Engineer: The target is a carboxymuconolactone decarboxylase-like domain-containing protein from Bacillales.

Target sequence: MRINAEQNLENYRKGIEQLNEHLPNAISEYNRFTGESFEGGEIDRPHKHLMALAISIKDGDEASITYHMDQCVAMECTDQQIYETMVVAAGYGGGSAMSQGVTAGLEILKQLRNR

Starting minibinder: SAKEELIKKLARLFGLDEEEIRNLERLYDLIVEYFRSEGYSPEEVEALSSETLYDFMLGVGAPALKREDASEEAIRWAERADRRVRRRKRRRRR

A model of the two together, with the target as the first chain:
Amino acid sequence: MRINAEQNLENYRKGIEQLNEHLPNAISEYNRFTGESFEGGEIDRPHKHLMALAISIKDGDEASITYHMDQCVAMECTDQQIYETMVVAAGYGGGSAMSQGVTAGLEILKQLRNR
Amino acid sequence: SAKEELIKKLARLFGLDEEEIRNLERLYDLIVEYFRSEGYSPEEVEALSSETLYDFMLGVGAPALKREDASEEAIRWAERADRRVRRRKRRRRR
């Protein structure tokens, strides 16, 4: 299988650990910032990750699509919420975002739900 | 110990303060108790608990350590990891 969502998640973990060995202050500040960015407020945590999923799909960033999809699945976002997010990304980003959503996005969702 | 090494790594990765470190230690112990109660061997318990706590922190971040629902959420992460392991075992047997 060409896309491997589990491997994508593991690669991110290993990469962050490698950077942390060399740049621990920058990495800890980054991790604290992202923790605060996605903490629930007027917009709850699941919806913040749906927003990031749309951005990741528009960018065609398979690593970020995998990460934010995993968070959406973990927070029990429905398939319908995820499909609507893909269409929002396509409405803004056009054909390339639609292609990313319906190929990489759907395959990643399938793999993470069956994980 | 494996616990002490993991806690130090995560404290550094997330710039945790002393209260957050204490809360992280409590969550580790809770996750360990979950996997022990599910019947995993001591080696499996250590590996699964470490991976679960790491994934929890990467997923939800330091703010989770001060929330009222931190323990409940950590257990949900352990439960998801447990389901993955059991699903993988079923696939290998068939």
């Amino acid at each position: 299988m060409r896309i491997n969502a589990e491997q994508n998640l593991e690669n991110y973990r290993k990469g962050i650990e490698q950077l942390n060995e060399h740049l621990p202050n920058a990495i800890s500040e980054y991790n604290r910032f992202t923790g605060e960015s996605f903490e629930g407020g007027e917009i709850d945590r699941p919806h913040k990750h749906l927003m990031a999923l749309a951005i990741s799909i528009k960018d065609g960033d398979e690593a970020s699509i995998t990460y934010h999809m995993d968070q959406c699945v973990a927070m029990e976002c429905t398939d319908q919420q995820i499909y609507e997010t893909m269409v929002v990304a396509a409405g803004y980003g056009g054909g390339s975002a639609m292609s990313q959503g319906v190929t990489a996005g759907l395959e990643i969702l399938k793999q993470l739900r069956n994980r | 110990s494996a616990k002490e090494e993991l806690i130090k790594k995560l404290a550094r990765l997330f710039g945790l303060d002393e209260e957050e470190i204490r809360n992280l230690e409590r969550l580790y112990d809770l996750i360990v108790e979950y996997f022990r109660s599910e019947g995993y061997s001591p080696e499996e318990v250590e590996a699964l608990s470490s991976e679960t706590l790491y994934d929890f922190m990467l997923g939800v971040g330091a703010p989770a350590l001060k929330r009222e629902d931190a323990s409940e959420e950590a257990i949900r992460w352990a439960e998801r990891a447990d389901r993955r392991v059991r699903r993988r075992k079923r696939r290998r047997r068939r």

Analyst: Every structure and binding outcome here is a computed prediction, not a measurement.

Engineer: The first round is P63L. Binder Pro63, in helix 4, rests against target Gly35, Glu36 and Glu39. What happens?

Analyst: It is a large predicted loss, leaving no reliable bound arrangement. Leucine may be too bulky for a spot so close to the target's backbone.

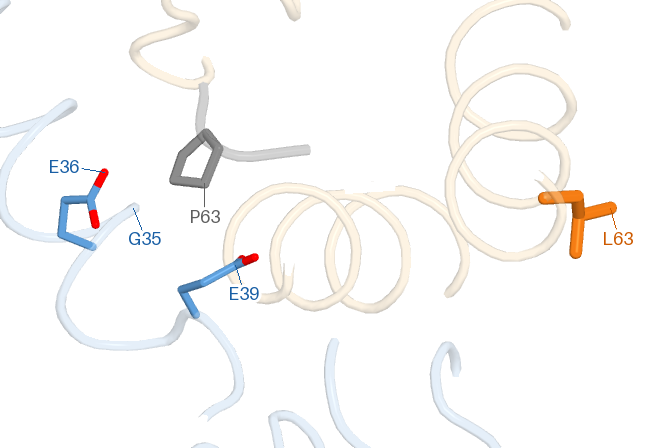
P63L overlaid on the earlier pose, with the old side chain gray, the new one orange and target Gly35, Glu36 and Glu39 blue. Each close-up shows one of several predicted models, with close polar atoms joined by dashes; the text counts only contacts that most of the models share.

Engineer: And L58W? This helix 3 leucine touches target Arg13, and its backbone hydrogen-bonds to Tyr67.

Analyst: It is predicted to be beneficial and becomes the running best. Tryptophan keeps both contacts and reaches target Ile16, probably burying more nonpolar surface.

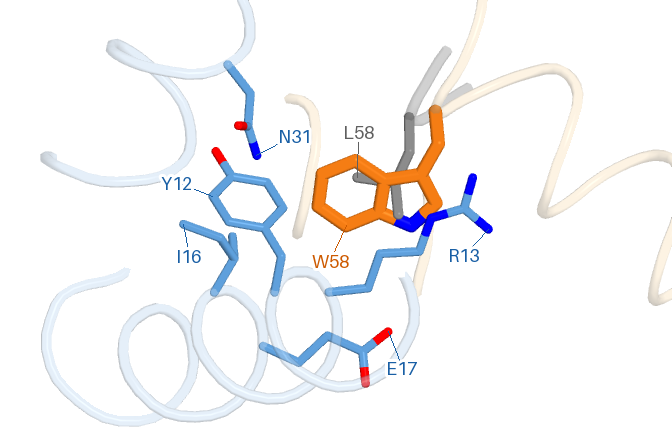
L58W with target Tyr12, Arg13, Ile16, Glu17 and Asn31.

Engineer: R67K changes a loop arginine that salt-bridges target Glu39 but sits near the like-charged target Arg45.

Analyst: It is predicted to be neutral, so arginine stays. Lysine retains the bridge, suggesting that either positive side chain serves.

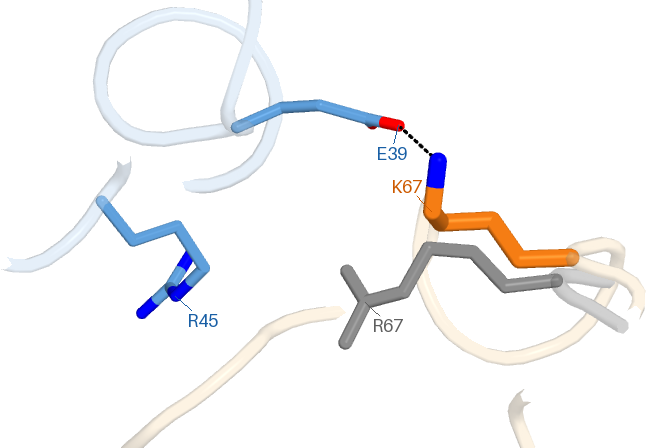
R67K with target Glu39 and Arg45.

Engineer: What about G15W+L16I+R88N+R91P? In a binder loop, Gly15 makes a backbone hydrogen bond to target Arg32, which Leu16 grazes. In helix 5, Arg88 pairs with target Glu6 and Arg91 brushes target Asn114.

Analyst: It comes out far behind in the prediction, with no dependable placement. Replacing glycine could strain the loop and proline could disrupt the helix, but no mutation is isolated.

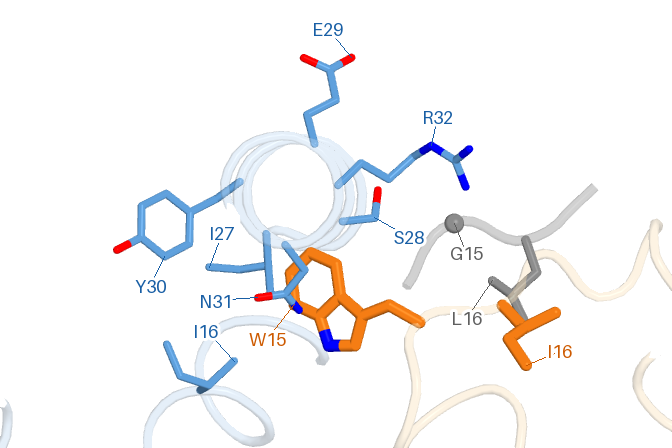
G15W+L16I overlaid on the earlier pose, near target Ser28, Asn31 and Arg32.

Engineer: E73L replaces a helix 5 glutamate that salt-bridges target Arg45.

Analyst: That is a predicted gain, and it is carried forward. Leucine only skims target Met75, but binder Trp77 now meets that methionine, binder Arg80 pairs with target Asp70, and binder Val60 gains a backbone hydrogen bond to target Arg45. The helix may settle better without the original bridge.

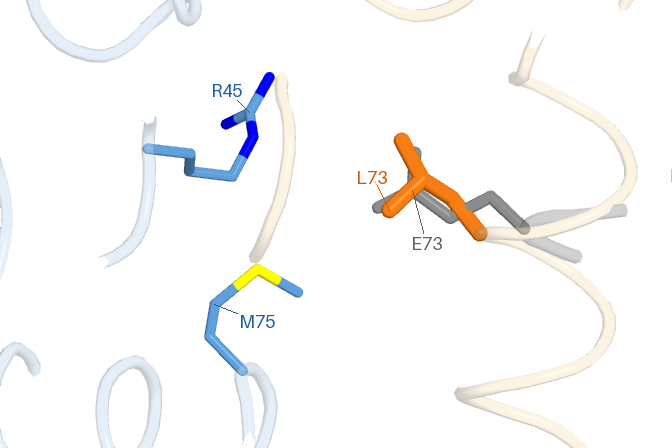
E73L with target Arg45 and Met75.

Engineer: How does V60P+P63A+R67Y+R91E fare? Binder Val60 holds target Arg45, binder Pro63 and Arg67 share target Glu39, and binder Arg91 hydrogen-bonds to the backbone of target Asn114.

Analyst: It is predicted to be deleterious. Binder Pro60 loses Arg45, Ala63 keeps only Gly35 and Glu36, Tyr67 touches Glu39 without pairing charges, and Glu91 has no stable partner. The lost polar interactions may share responsibility.

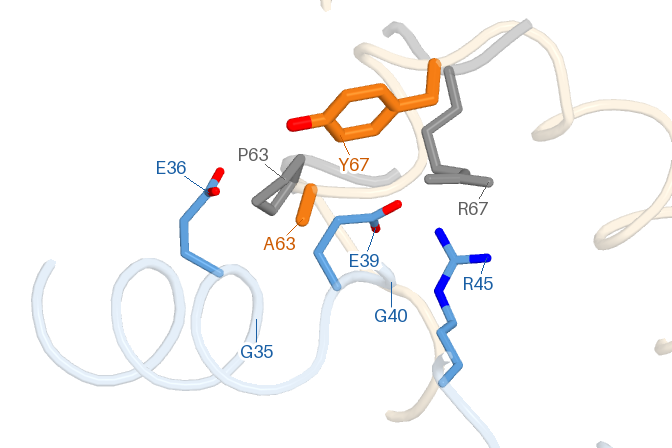
P63A+R67Y with target Gly35, Glu36, Glu39 and Arg45.

Engineer: Next is R26K+R76L+A78I+R84W. Binder Arg26 and Ala78 have no lasting target contacts. In helix 5, Arg76 lies against target Met75, and Arg84 against target Arg115.

Analyst: It comes out ahead in the prediction, and all four mutations join the running best. Binder Leu76 covers target Met75 and Glu76, Trp84 leans on Arg115, and Lys26 and Ile78 remain unengaged. Nonpolar packing and relief of charge repulsion plausibly help, though the credit cannot be divided.

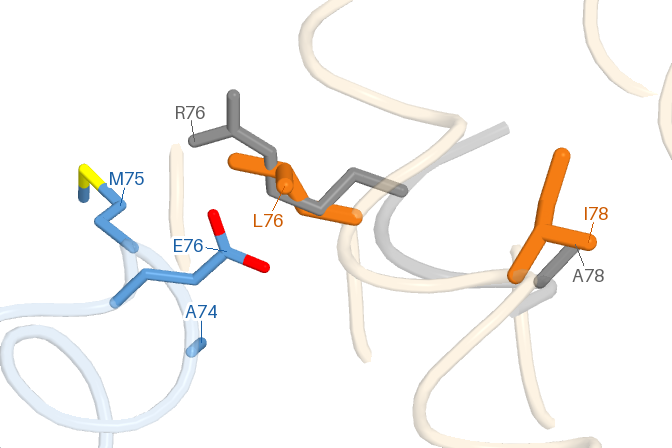
R76L+A78I with target Ala74, Met75 and Glu76.

Engineer: And L13V+E20V+R87K+R91E? Binder Leu13 touches target Asn20 and Asn31, binder Glu20 pairs with target Arg32, and the two arginines hydrogen-bond to the target's C-terminal backbone.

Analyst: The predicted loss is large. Binder Val13 keeps only its backbone bond to Asn31, Val20 and Glu91 disengage, and Lys87 shifts from target Arg115 to Asn114. Losing several anchors together probably adds up.

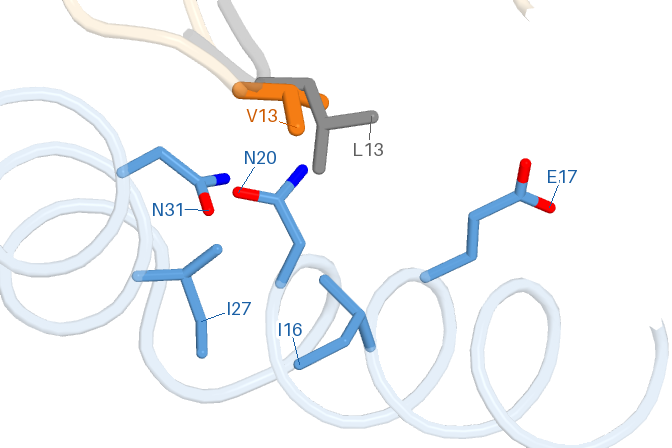
L13V with target Ile16, Asn20 and Asn31.

Engineer: What of K9P+L16M+G59E+R67S? Binder Lys9 and Arg67 salt-bridge target Glu17 and Glu39. Binder Leu16 grazes target Arg32, and binder Gly59 makes a backbone hydrogen bond to target Tyr67.

Analyst: It is predicted to be strongly deleterious. Both bridges disappear, while Met16 changes little. Binder Glu59 pairs with target Arg13 but approaches the negative target Asp70. Poorer charge matching and a proline in helix 1 may both contribute.

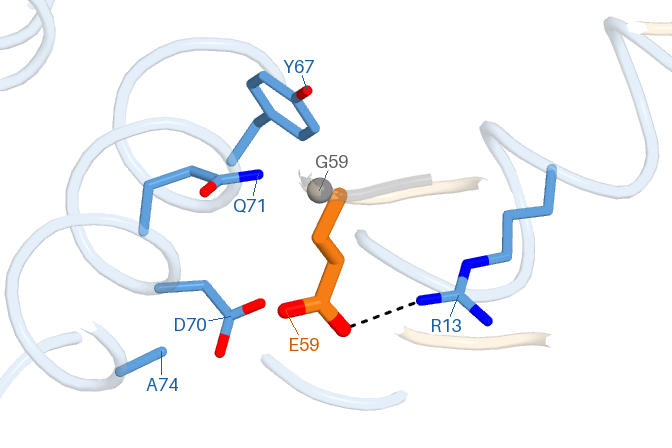
G59E with target Arg13, Tyr67, Asp70 and Gln71.

Engineer: L76T changes the leucine lying against target Met75 and Glu76.

Analyst: It comes out behind in the prediction. Threonine merely brushes target Ala74, and binder Trp77 also loses Met75. This patch seems to prefer a longer nonpolar side chain.

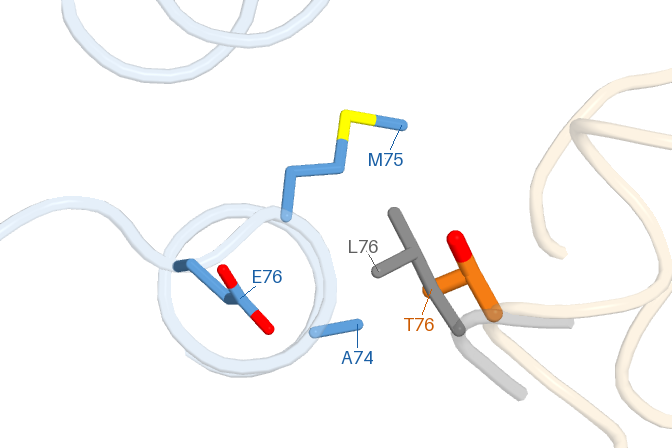
L76T with target Ala74, Met75 and Glu76.

Engineer: And E20L+G61D+L73A+R87E? Binder Glu20 pairs with target Arg32, binder Gly61 and Leu73 skim target Gly35 and Arg45, and binder Arg87 bonds to the backbone of target Arg115.

Analyst: It is a large predicted loss, and the complex is too uncertain to assign contacts. Leucine cannot keep the salt bridge, nor can glutamate donate arginine's hydrogen bond, which may explain part of it.

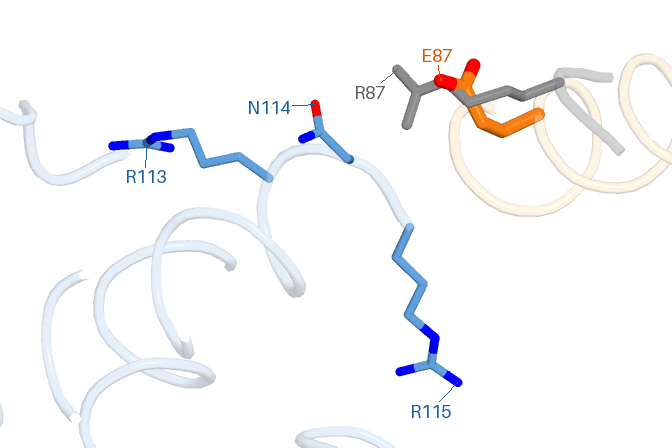
R87E overlaid on the earlier pose, near target Arg113, Asn114 and Arg115.

Engineer: R12E reverses a helix 1 charge in light contact with target Asn20 and Ser28.

Analyst: The prediction is essentially unchanged, and the mutation is not kept. Glutamate just grazes Ser28, so the position looks peripheral.

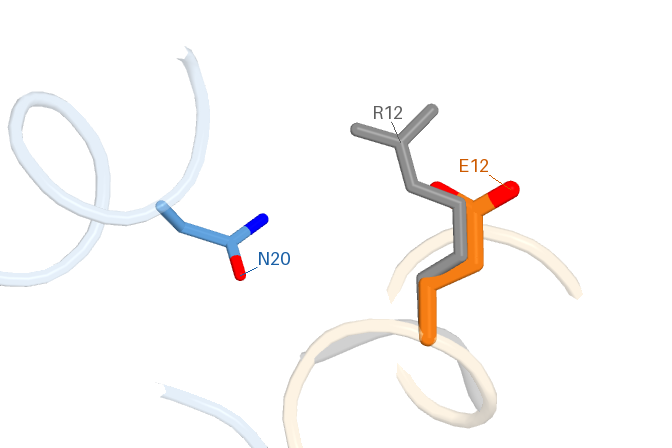
R12E with target Asn20.

Engineer: Next door, what does L13Q do? The leucine rests on target Asn20 and has a backbone hydrogen bond to Asn31.

Analyst: It is predicted to be deleterious. Glutamine keeps both contacts, so they don't explain the result. The cost may be indirect, as binder Tyr54 loses packing against target Glu17 and binder Gly59 loses its bond to target Tyr67.

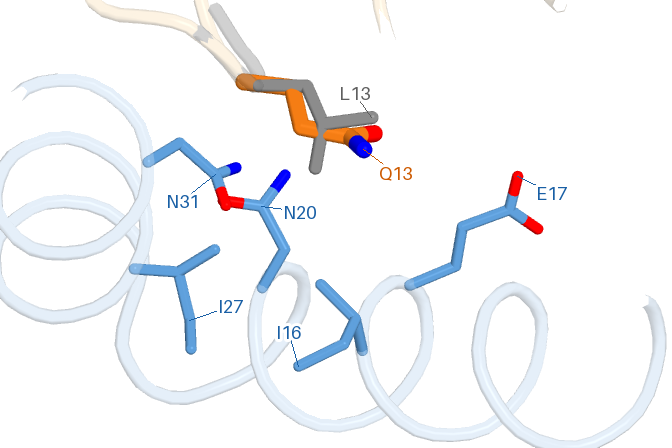
L13Q with target Glu17, Asn20 and Asn31.

Engineer: W84K replaces the tryptophan leaning on target Arg115.

Analyst: That is a predicted loss. Lysine gains a salt bridge to target Glu6 but returns a positive charge to Arg115's side. An uncharged ring probably suits that neighbor better.

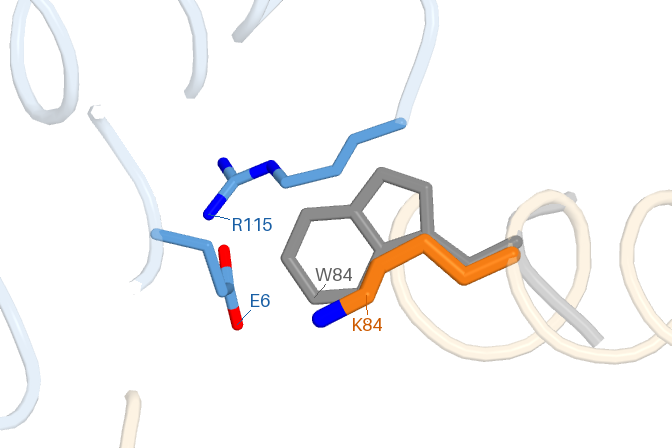
W84K with target Glu6 and Arg115.

Engineer: How about A64R? This helix 4 alanine sits just within reach of target Glu39 and Arg45.

Analyst: It comes out level in the prediction, so alanine stays. Arginine bridges to Glu39, but possible repulsion from Arg45 and the loss of binder Val60's hydrogen bond may cancel the benefit.

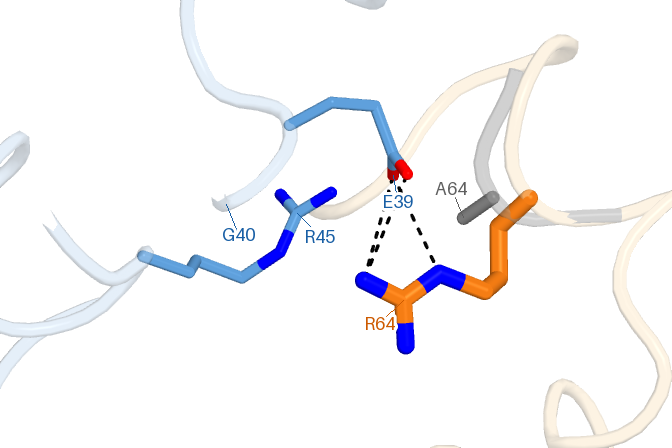
A64R with target Glu39, Gly40 and Arg45.

Engineer: The next round is N23V+V60T+W77F+D82L. Binder Asn23 and Asp82 lack stable target partners, Val60 holds target Arg45, and binder Trp77 covers target Ala74 and Met75.

Analyst: It falls far behind in the prediction. Binder Thr60 keeps the backbone bond but loses its packing, Phe77 retains both partners, and the other two stay unengaged. The contacts don't readily explain so large a drop.

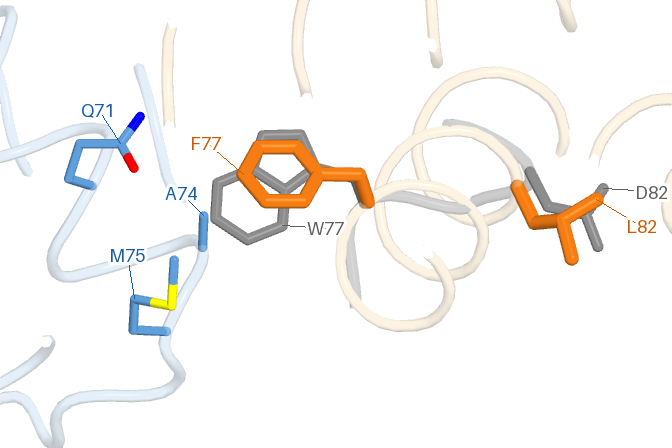
W77F+D82L with target Gln71, Ala74 and Met75.

Engineer: And R87W? That arginine hydrogen-bonds to the backbone of target Arg115.

Analyst: It is predicted to be deleterious. Tryptophan only brushes target Asn114, and binder Arg91 loses its bond there too. A flexible hydrogen-bond donor seems to fit the target's tail better.

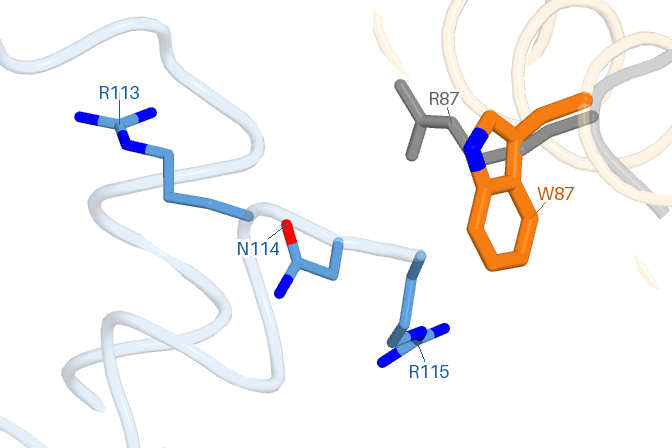
R87W with target Arg113, Asn114 and Arg115.

Engineer: Which design is best overall?

Analyst: The one carrying R26K+L58W+E73L+R76L+A78I+R84W. It comes out far ahead of the start in the prediction, with a confidently modeled interface.

Final sequence: SAKEELIKKLARLFGLDEEEIRNLEKLYDLIVEYFRSEGYSPEEVEALSSETLYDFMWGVGAPALKREDASELAILWIERADRWVRRRKRRRRR

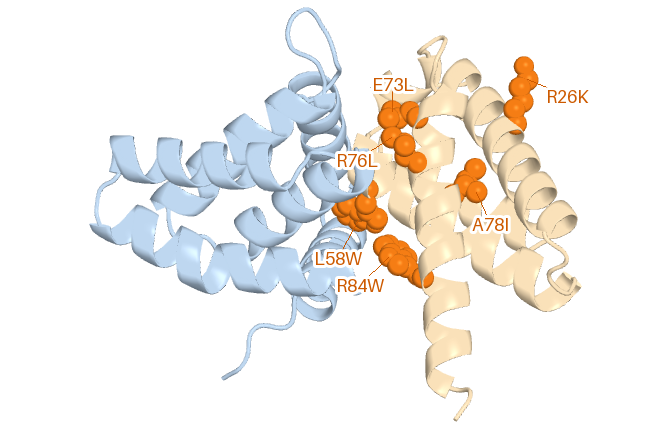
The final complex, with the target pale blue, the binder pale orange and the mutated side chains as orange spheres.

Engineer: What does this target want from a binder?

Analyst: The predictions favor a large aromatic at binder position 58 against target Arg13 and Ile16, and another at 84 beside target Arg115. Around target Met75, they favor leucines at 73 and 76, alongside binder Trp77. They also favor proline at 63, a positive residue at 67 for target Glu39, and arginine at 87 for the target's terminal backbone. Binder Lys9, Glu20, Val60 and Arg91 supply further contacts, though they change only in groups, so their individual worth is uncertain.

The changes to avoid are leucine at 63, polar replacements such as glutamine at 13 or threonine at 76, lysine at 84 and tryptophan at 87. An added salt bridge brings no predicted gain in these rounds when the same side chain also sits beside a like charge.